Side-chain replacements in a minibinder against a glycosyltransferase-like domain

An arginine stands among leucines and isoleucines on one helix of the target, a glycosyltransferase subfamily 4-like N-terminal domain-containing protein from Acidobacteriota. The starting binder, 69 residues long, was modelled with two helices across this surface and a serine-rich N-terminal tail. All structures and binding effects here were computed, not measured, and may be mistaken.

Target sequence: MALKGRRVLFVSYNGMLDPLGQSQVIPYLRELGKRGIFFTLLSFERAAAFESDGRARCAELRDRLGADNIDWHWLRYHQKPSLPATIYDVLSGIRYAAKLVKRNKIEMVHARSHIPATIALALKKDSPSRLSLTCADC

Starting binder: GSSSSSSSESDLSDEEMKELLKALKVALKAAPKILKDMPDGELTDEEEKKLDKMIKKAAKSAQKALKNQ

Co-folded model of the target and the binder:
């Protein structure tokens, strides 16, 4: 199956300023980008990302990812154990991701774990003939 | 610095995971309402506020539904 030229939305509930995002997600997307995949990345960043130092780090990282043709967007992660906070994050993620799917003409949504998979599933159910879904660790 | 990175879902007990999956089903059922009124272009400030209020209300309703189980 050829993925070259595909426009893919990657959804991560782990933030890109966090160690997991830095060590696993970003290198993975850069490697696949070398094979001609155009990624849009949606992540949920901790509160620190929205303070002055974190905003500067996000701006710098966005520019670096942009140089690798990764269009990075992020929302605020709201902490456990509040179940409404998680549902809020999922619904706001669905809304934002739907905007990105239209804007960037996304063909495939890739998700890792249950929360991003739920976002991806909502998008697939809304556009069943236009979107493919891939999921890891679900 | 020494710590391994953490994964939020990998830290959940079986009971917490069950509750999460129920919450995700509720969120999925609410998604069509969120997606139905999405305009093609940028939202105005008023549209953003309305959508955010709708999302917050859906989250609170889901919490109440789960508490009543």

Each trial made replacements in the incumbent, the best binder so far, and was judged against it.

1. Ser7 to Phe in the tail and Gln63 to Ala in the second helix were computed to be favorable. Ser7 had only grazed the target's Asn14, whereas the ring reached target Tyr13, Tyr77 and Ile115, and its backbone hydrogen-bonded to Asn14. Ala63 kept the contact with target Pro84 and added Leu83. Both replacements put nonpolar side chains against largely nonpolar partners, so either may have helped. The variant became the incumbent.

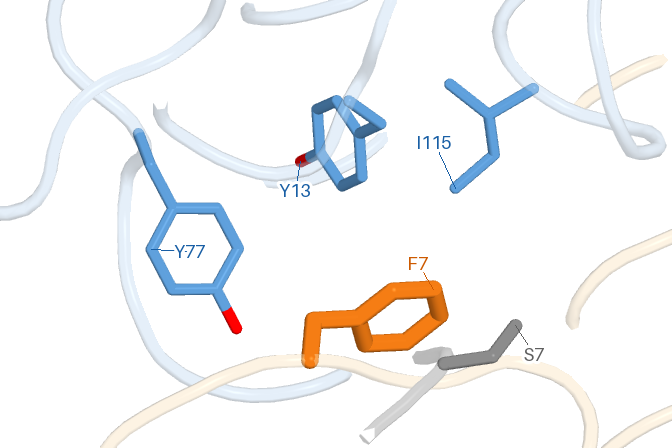
Ser7 to Phe near target Tyr13, Tyr77 and Ile115, with the old binder overlaid on the new pose (old side chain gray, new orange, target blue). Only one of the repeated predictions is pictured each time, with dashes for its possible hydrogen bonds; the text goes by what most predictions agree on, which may be fewer bonds.

2. With Glu42 to Arg and Ala59 to Phe, the binder was far less likely to bind, by the model, and could not be placed reliably. Glu42, in the loop between the helices, had paired with target Arg103, which an arginine would tend to repel. Ala59 had rested against target Ile87 and Tyr88, probably leaving little room for a ring. The incumbent stayed.

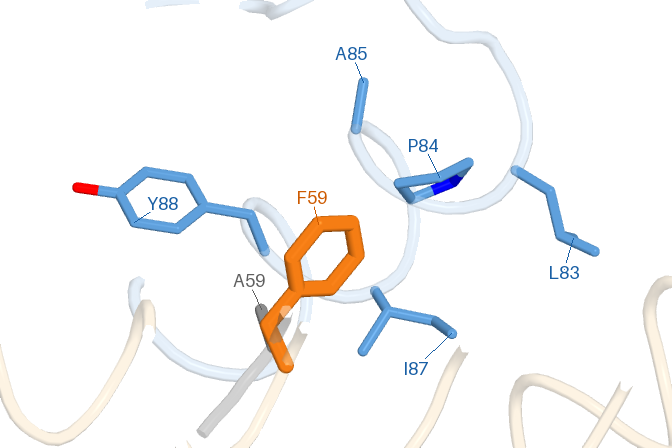
Ala59 to Phe among target Leu83, Pro84, Ile87 and Tyr88.

3. Ala27 to Glu and Leu28 to Val, in the first helix, were predicted to be strongly deleterious and were dropped. No dependable pose emerged. Ala27 had faced target Val90 and Leu91, a poor setting for a charge. Leu28 had reached target Thr118, Leu121 and Ala122, which the shorter valine might not span.

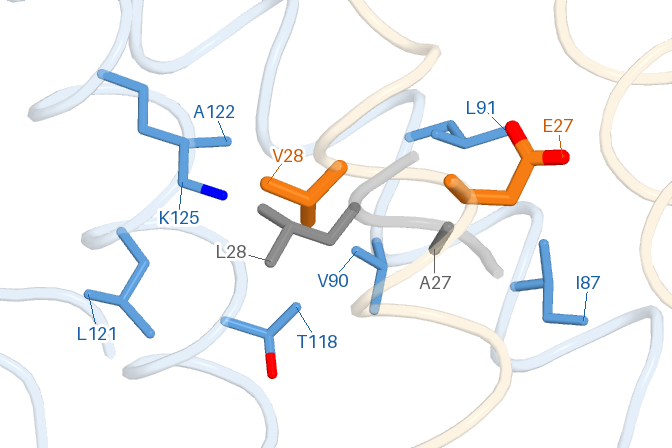
Ala27 to Glu and Leu28 to Val near target Val90, Leu91, Thr118 and Leu121.

4. Ser5 to Ala and Lys67 to Glu were predicted to be neutral, leaving the incumbent in place. Ser5 had hydrogen-bonded to target Arg46, which alanine merely brushed. Glu67, near the binder's C terminus, gave up a faint contact with target Leu83. These peripheral interactions apparently mattered little.

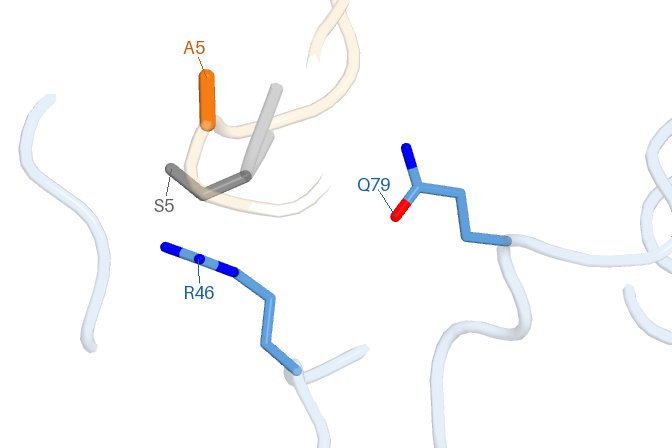
Ser5 to Ala beside target Arg46 and Gln79.

5. The modelled interface was about as good after Phe7 to Ser and Met38 to Leu, and neither was kept. Of the ring's target partners, serine retained only Tyr77. Leu38, in the connecting loop, lay against target Arg95 as methionine had. The salt bridge from binder Glu42 to target Arg103 also disappeared, and the contacts do not explain why these losses cost so little.

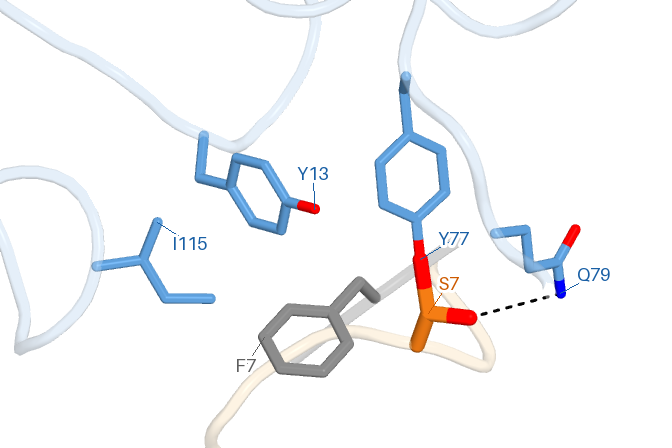
Phe7 to Ser near target Tyr13, Tyr77 and Ile115.

6. Leu24 to Tyr with Val26 to Leu was expected to give a weaker binder and was set aside. Tyr24 kept leucine's target partners, His114, Ile115 and Thr118, and added Val90, while Leu26 lost a marginal contact with target Ile87. In the tail, Phe7 lost its bond to target Asn14, and Glu9 came away from target Ser113. The bulkier ring may have shifted the binder.

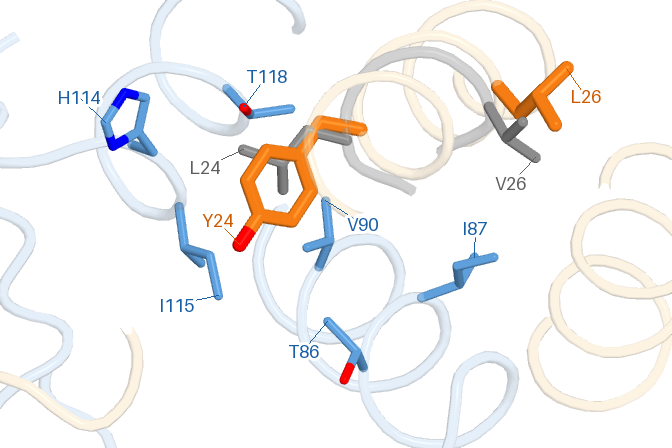
Leu24 to Tyr and Val26 to Leu near target Ile87, Val90, His114 and Thr118.

7. Glu9 to His, Ala27 to Asp, Asp52 to Trp and Ile55 to Glu were together computed to be highly unfavorable, and the incumbent stood. The binder's placement became uncertain. Glu9 had hydrogen-bonded around target His114, Asp52 had bonded to target Tyr88, and Ile55 had touched target Tyr88, Leu91 and Arg95. A second acid at position 27, facing nonpolar residues, was a plausible culprit but was not isolated.

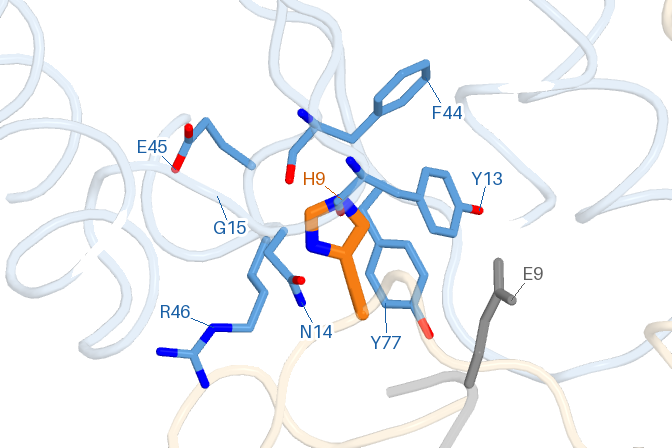
Glu9 to His near target Tyr13, Asn14, Arg46 and Tyr77, with the variant overlaid on the earlier pose.

8. The modelled interface deteriorated with Phe7 to Ser and Glu42 to Ser, so both were discarded. Ser7 only skimmed target Asn14 and Arg46, and Ser42 could not replace the salt bridge to target Arg103. Trial 5 had tolerated similar losses, so these contacts were an incomplete explanation.

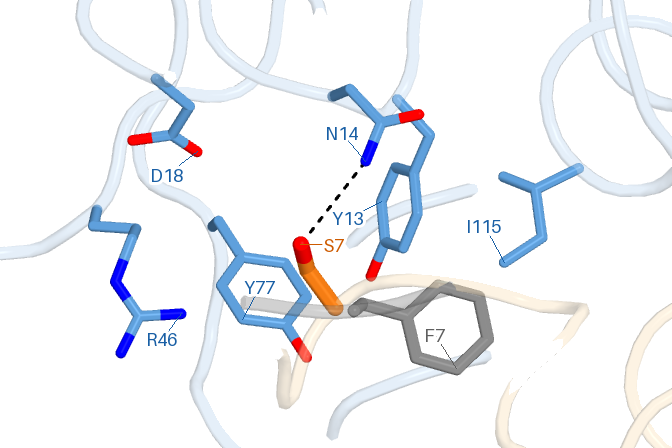
Phe7 to Ser near target Tyr13, Asn14, Arg46 and Tyr77.

9. Ser3 to Asp, Ser6 to Asp, Ala23 to Val and Ile55 to Glu were predicted to be beneficial. Glu55 kept isoleucine's contacts with target Tyr88, Leu91 and Arg95, added Ser92 and formed a salt bridge with Arg95. Glutamate can lay its methylenes on a nonpolar surface while its tip meets a charge. Val23 extended alanine's contact with target Ile87 to Leu83 and Thr86. Asp6 paired with target Arg46, although close to the like charge of target Asp18, and Asp3 found no lasting partner. All four entered the incumbent, their separate contributions unknown.

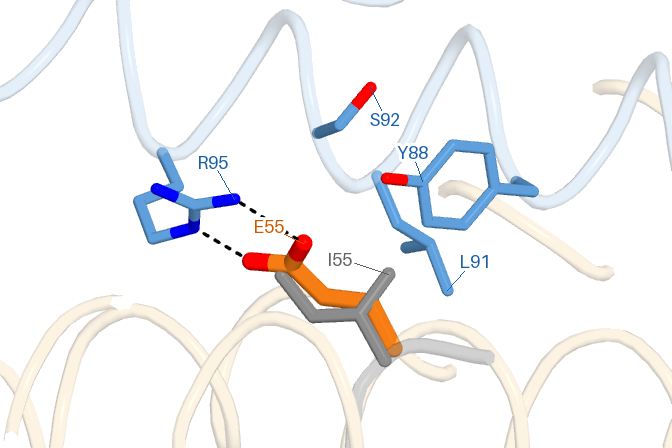
Ile55 to Glu among target Tyr88, Leu91, Ser92 and Arg95.

10. A much weaker binder was expected from Leu24 to Phe, Pro39 to Glu, Asp40 to Phe and Ala58 to Val, and none was retained. The model found no trustworthy arrangement. Phe24 and Val58 may have crowded the surface around target Ile115 and Leu91. In the connecting loop, the variant gave up a rigid proline and the acid that had paired with target Lys102.

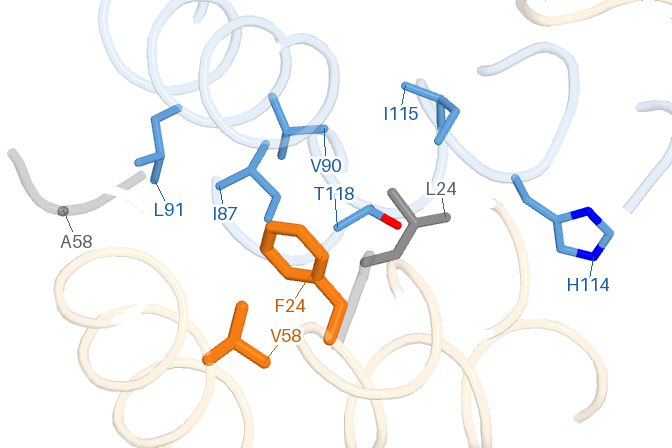
Leu24 to Phe and Ala58 to Val near target Leu91, His114, Ile115 and Thr118.

11. Leu24 to Asn and Glu48 to Asp made the design less likely to bind, by the model, so the incumbent remained. Asn24 hydrogen-bonded to target Thr118 and the His114 backbone but lost leucine's contact with Ile115. Asp48, in the second helix, kept the salt bridge to target Lys99 and added Arg95. The new polar bonds may not have repaid the loss of nonpolar packing.

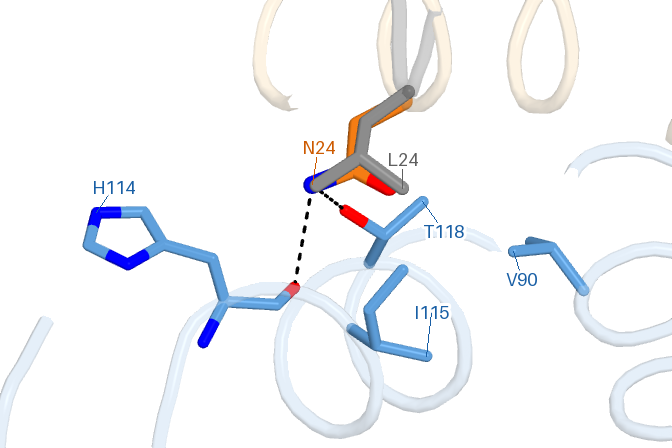
Leu24 to Asn beside target His114, Ile115 and Thr118.

12. Ser4 to Asn and Leu21 to Met made no appreciable computed difference and were not adopted. Position 4 had no stable partner before or after. Met21, similarly sized and also nonpolar, leaned on target His114 as leucine had.

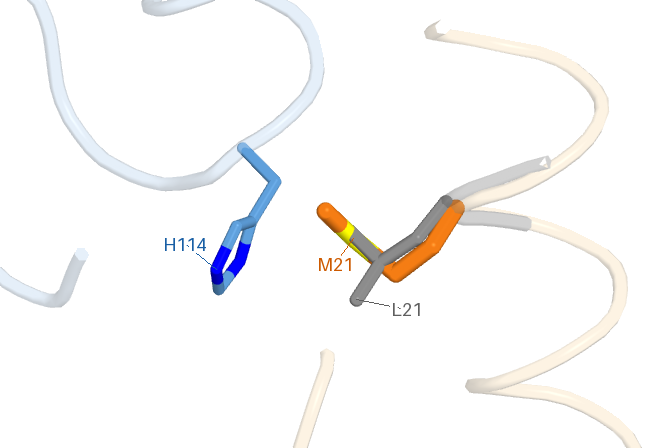
Leu21 to Met beside target His114.

13. For Glu9 to Asn with Ala30 to Phe, the prediction was neutral, and the incumbent held. Asn9 abandoned the hydrogen bonds to target Ser113, His114 and Ile115, while Phe30 touched target Leu91 as alanine had. The tail rearranged, with Asp3 bonding to target Ser82 and Ser5 to target Gln79, which perhaps offset the loss.

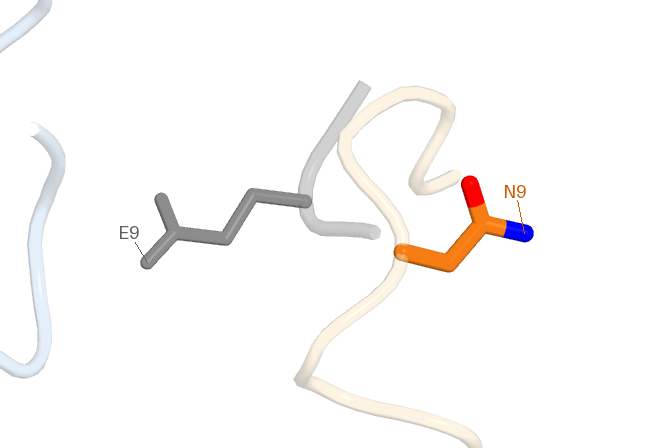
Glu9 to Asn, with the old binder overlaid on the new pose and no target residue close enough to draw.

14. Phe7 to Ser and Glu42 to Ser, now made in the newer incumbent, were computed to be strongly unfavorable and were again rejected. No reliable pose remained. Phe7 had touched target Tyr13, Tyr77, Lys80 and Ile115, and Glu42 had paired with target Arg103. The larger penalty than in trial 8 suggested that the effect depended on the surrounding sequence.

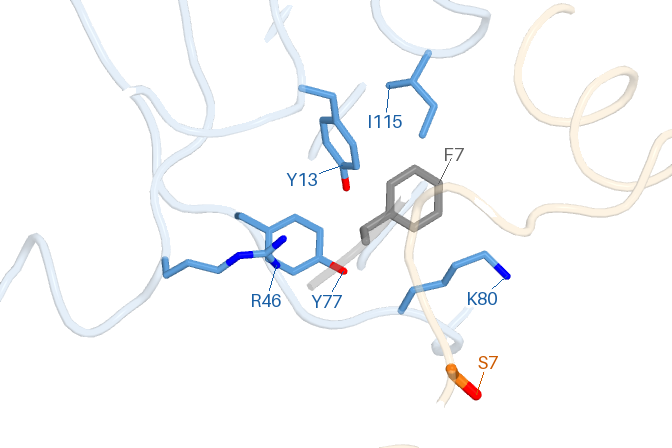
Phe7 to Ser near target Tyr13, Tyr77, Lys80 and Ile115, with the variant overlaid on the earlier pose.

15. With Glu55 to Val and Ala63 to Lys, the modelled interface deteriorated sharply, and the incumbent was kept. Val55 touched the same target residues as glutamate but could not form the salt bridge with Arg95. Lys63 kept target Pro84 but lost Leu83, and binder Ala59 drew away from target Ile87. The missing charge pair or the long lysine could each have unsettled the second helix.

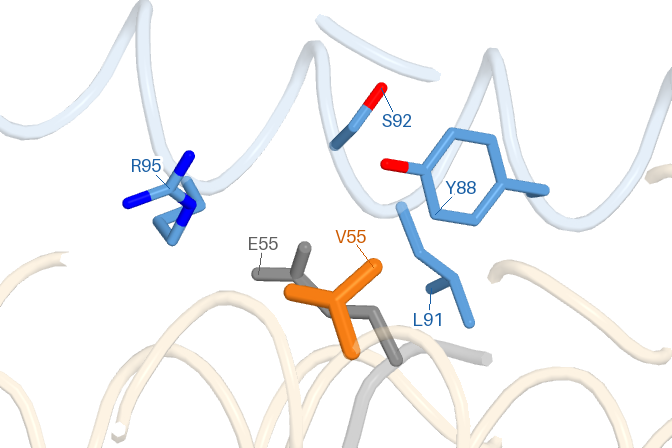
Glu55 to Val among target Tyr88, Leu91, Ser92 and Arg95.

16. Ser4 to Asn and Ser5 to Ile were expected to yield a stronger binder, which became the incumbent. Previously without a partner, position 4 now hydrogen-bonded to target Gln79 and Ser82 and lay against Lys80. The backbone at position 5 switched from target Arg46 to Ser82, which also bonded to the backbones of binder Ser2 and Asp3. Phe7 left target Tyr13 and Asn14, and Asp6 moved away from target Asp18. Since Asn4 had made no contact in trial 12, isoleucine, alone or with it, probably favored this new path for the tail.

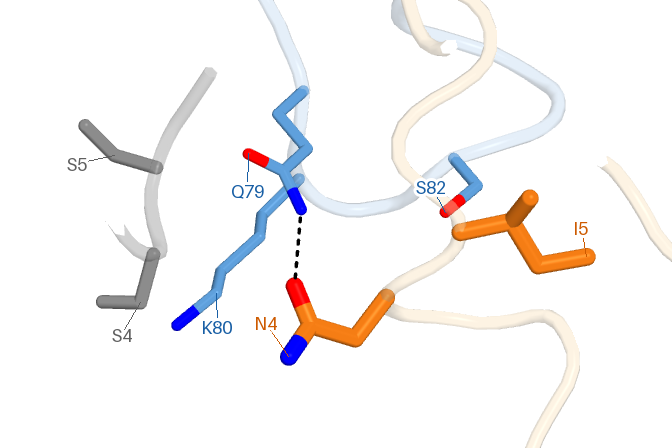
Ser4 to Asn and Ser5 to Ile near target Gln79, Lys80 and Ser82, with the old binder overlaid on the new pose.

17. Asn4 to Asp and Glu55 to Ala were predicted to be severely deleterious and were not carried forward. Asp4 lost its hold on target Gln79, Lys80 and Ser82, perhaps because a carboxylate cannot donate hydrogen bonds as an amide does. Ala55 reached only target Tyr88, giving up both the wider packing and the salt bridge to Arg95.

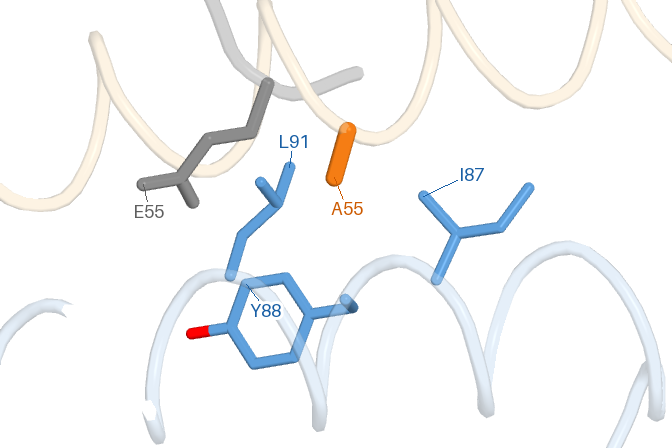
Glu55 to Ala near target Ile87, Tyr88 and Leu91, with the old binder overlaid on the new pose.

18. After Asp3 to Ser, Ser8 to Asn, Glu48 to Asp and Glu55 to Phe, the design was much less likely to bind, by the model, and the incumbent stayed. Ser3 kept part of the backbone bonding to target Ser82. Asn8 bonded to target Tyr13 and Asn14 but lost serine's bond to Arg46, and Asp48 switched from target Lys99 to Arg95. Phe55 covered the same surface as glutamate, yet the salt bridges to target Arg95 from binder positions 52 and 55 both vanished. That loss was a likely contributor.

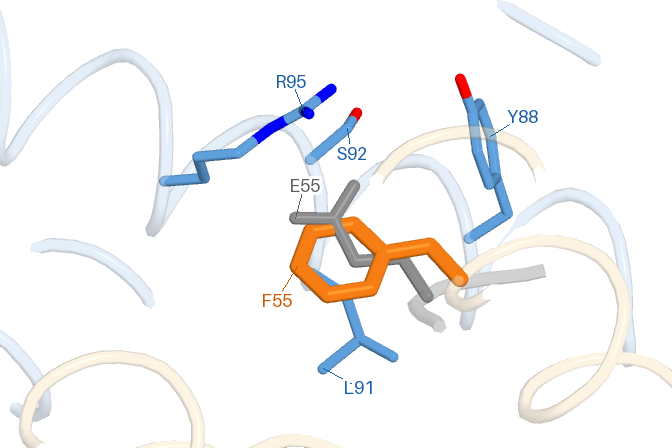
Glu55 to Phe among target Tyr88, Leu91, Ser92 and Arg95.

The best design came from trial 16 and carried Asp3, Asn4, Ile5, Asp6, Phe7, Val23, Glu55 and Ala63. It was predicted to be a far better binder than the starting design, with a confidently modelled interface.

Final binder: GSDNIDFSESDLSDEEMKELLKVLKVALKAAPKILKDMPDGELTDEEEKKLDKMEKKAAKSAAKALKNQ

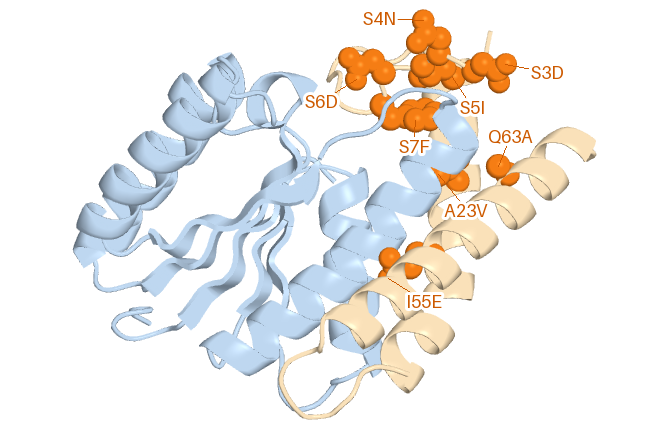
The final complex, with the target pale blue, the binder pale orange and side chains differing from the start as orange spheres.

Replacements always came in groups, so advice on any single position is an inference. In the first helix, the predictions favored nonpolar side chains of fitting size: Val23 against target Leu83 and Thr86, Leu24 against target His114, Ile115 and Thr118, Ala27 against target Val90, and Leu28 against target Leu121 and Ala122. In the second, they favored alanines at 59 and 63, close to target Pro84.

The predictions also favored acids facing the target's basic residues, above all Glu55 at Arg95, supported by binder Asp52, with Glu48 at target Lys99 and Glu42 at target Arg103. The tail fared best with Asn4 and Ile5 along target Gln79 to Ser82, Asp6 at target Arg46 and Phe7 retained. Binder positions 9, 21, 30, 38 and 67 appeared more tolerant. The features to avoid, on this computed evidence, were an acid at 27, a ring or an amide at 24, large side chains at 59 and 63, and removal of the charge at 55.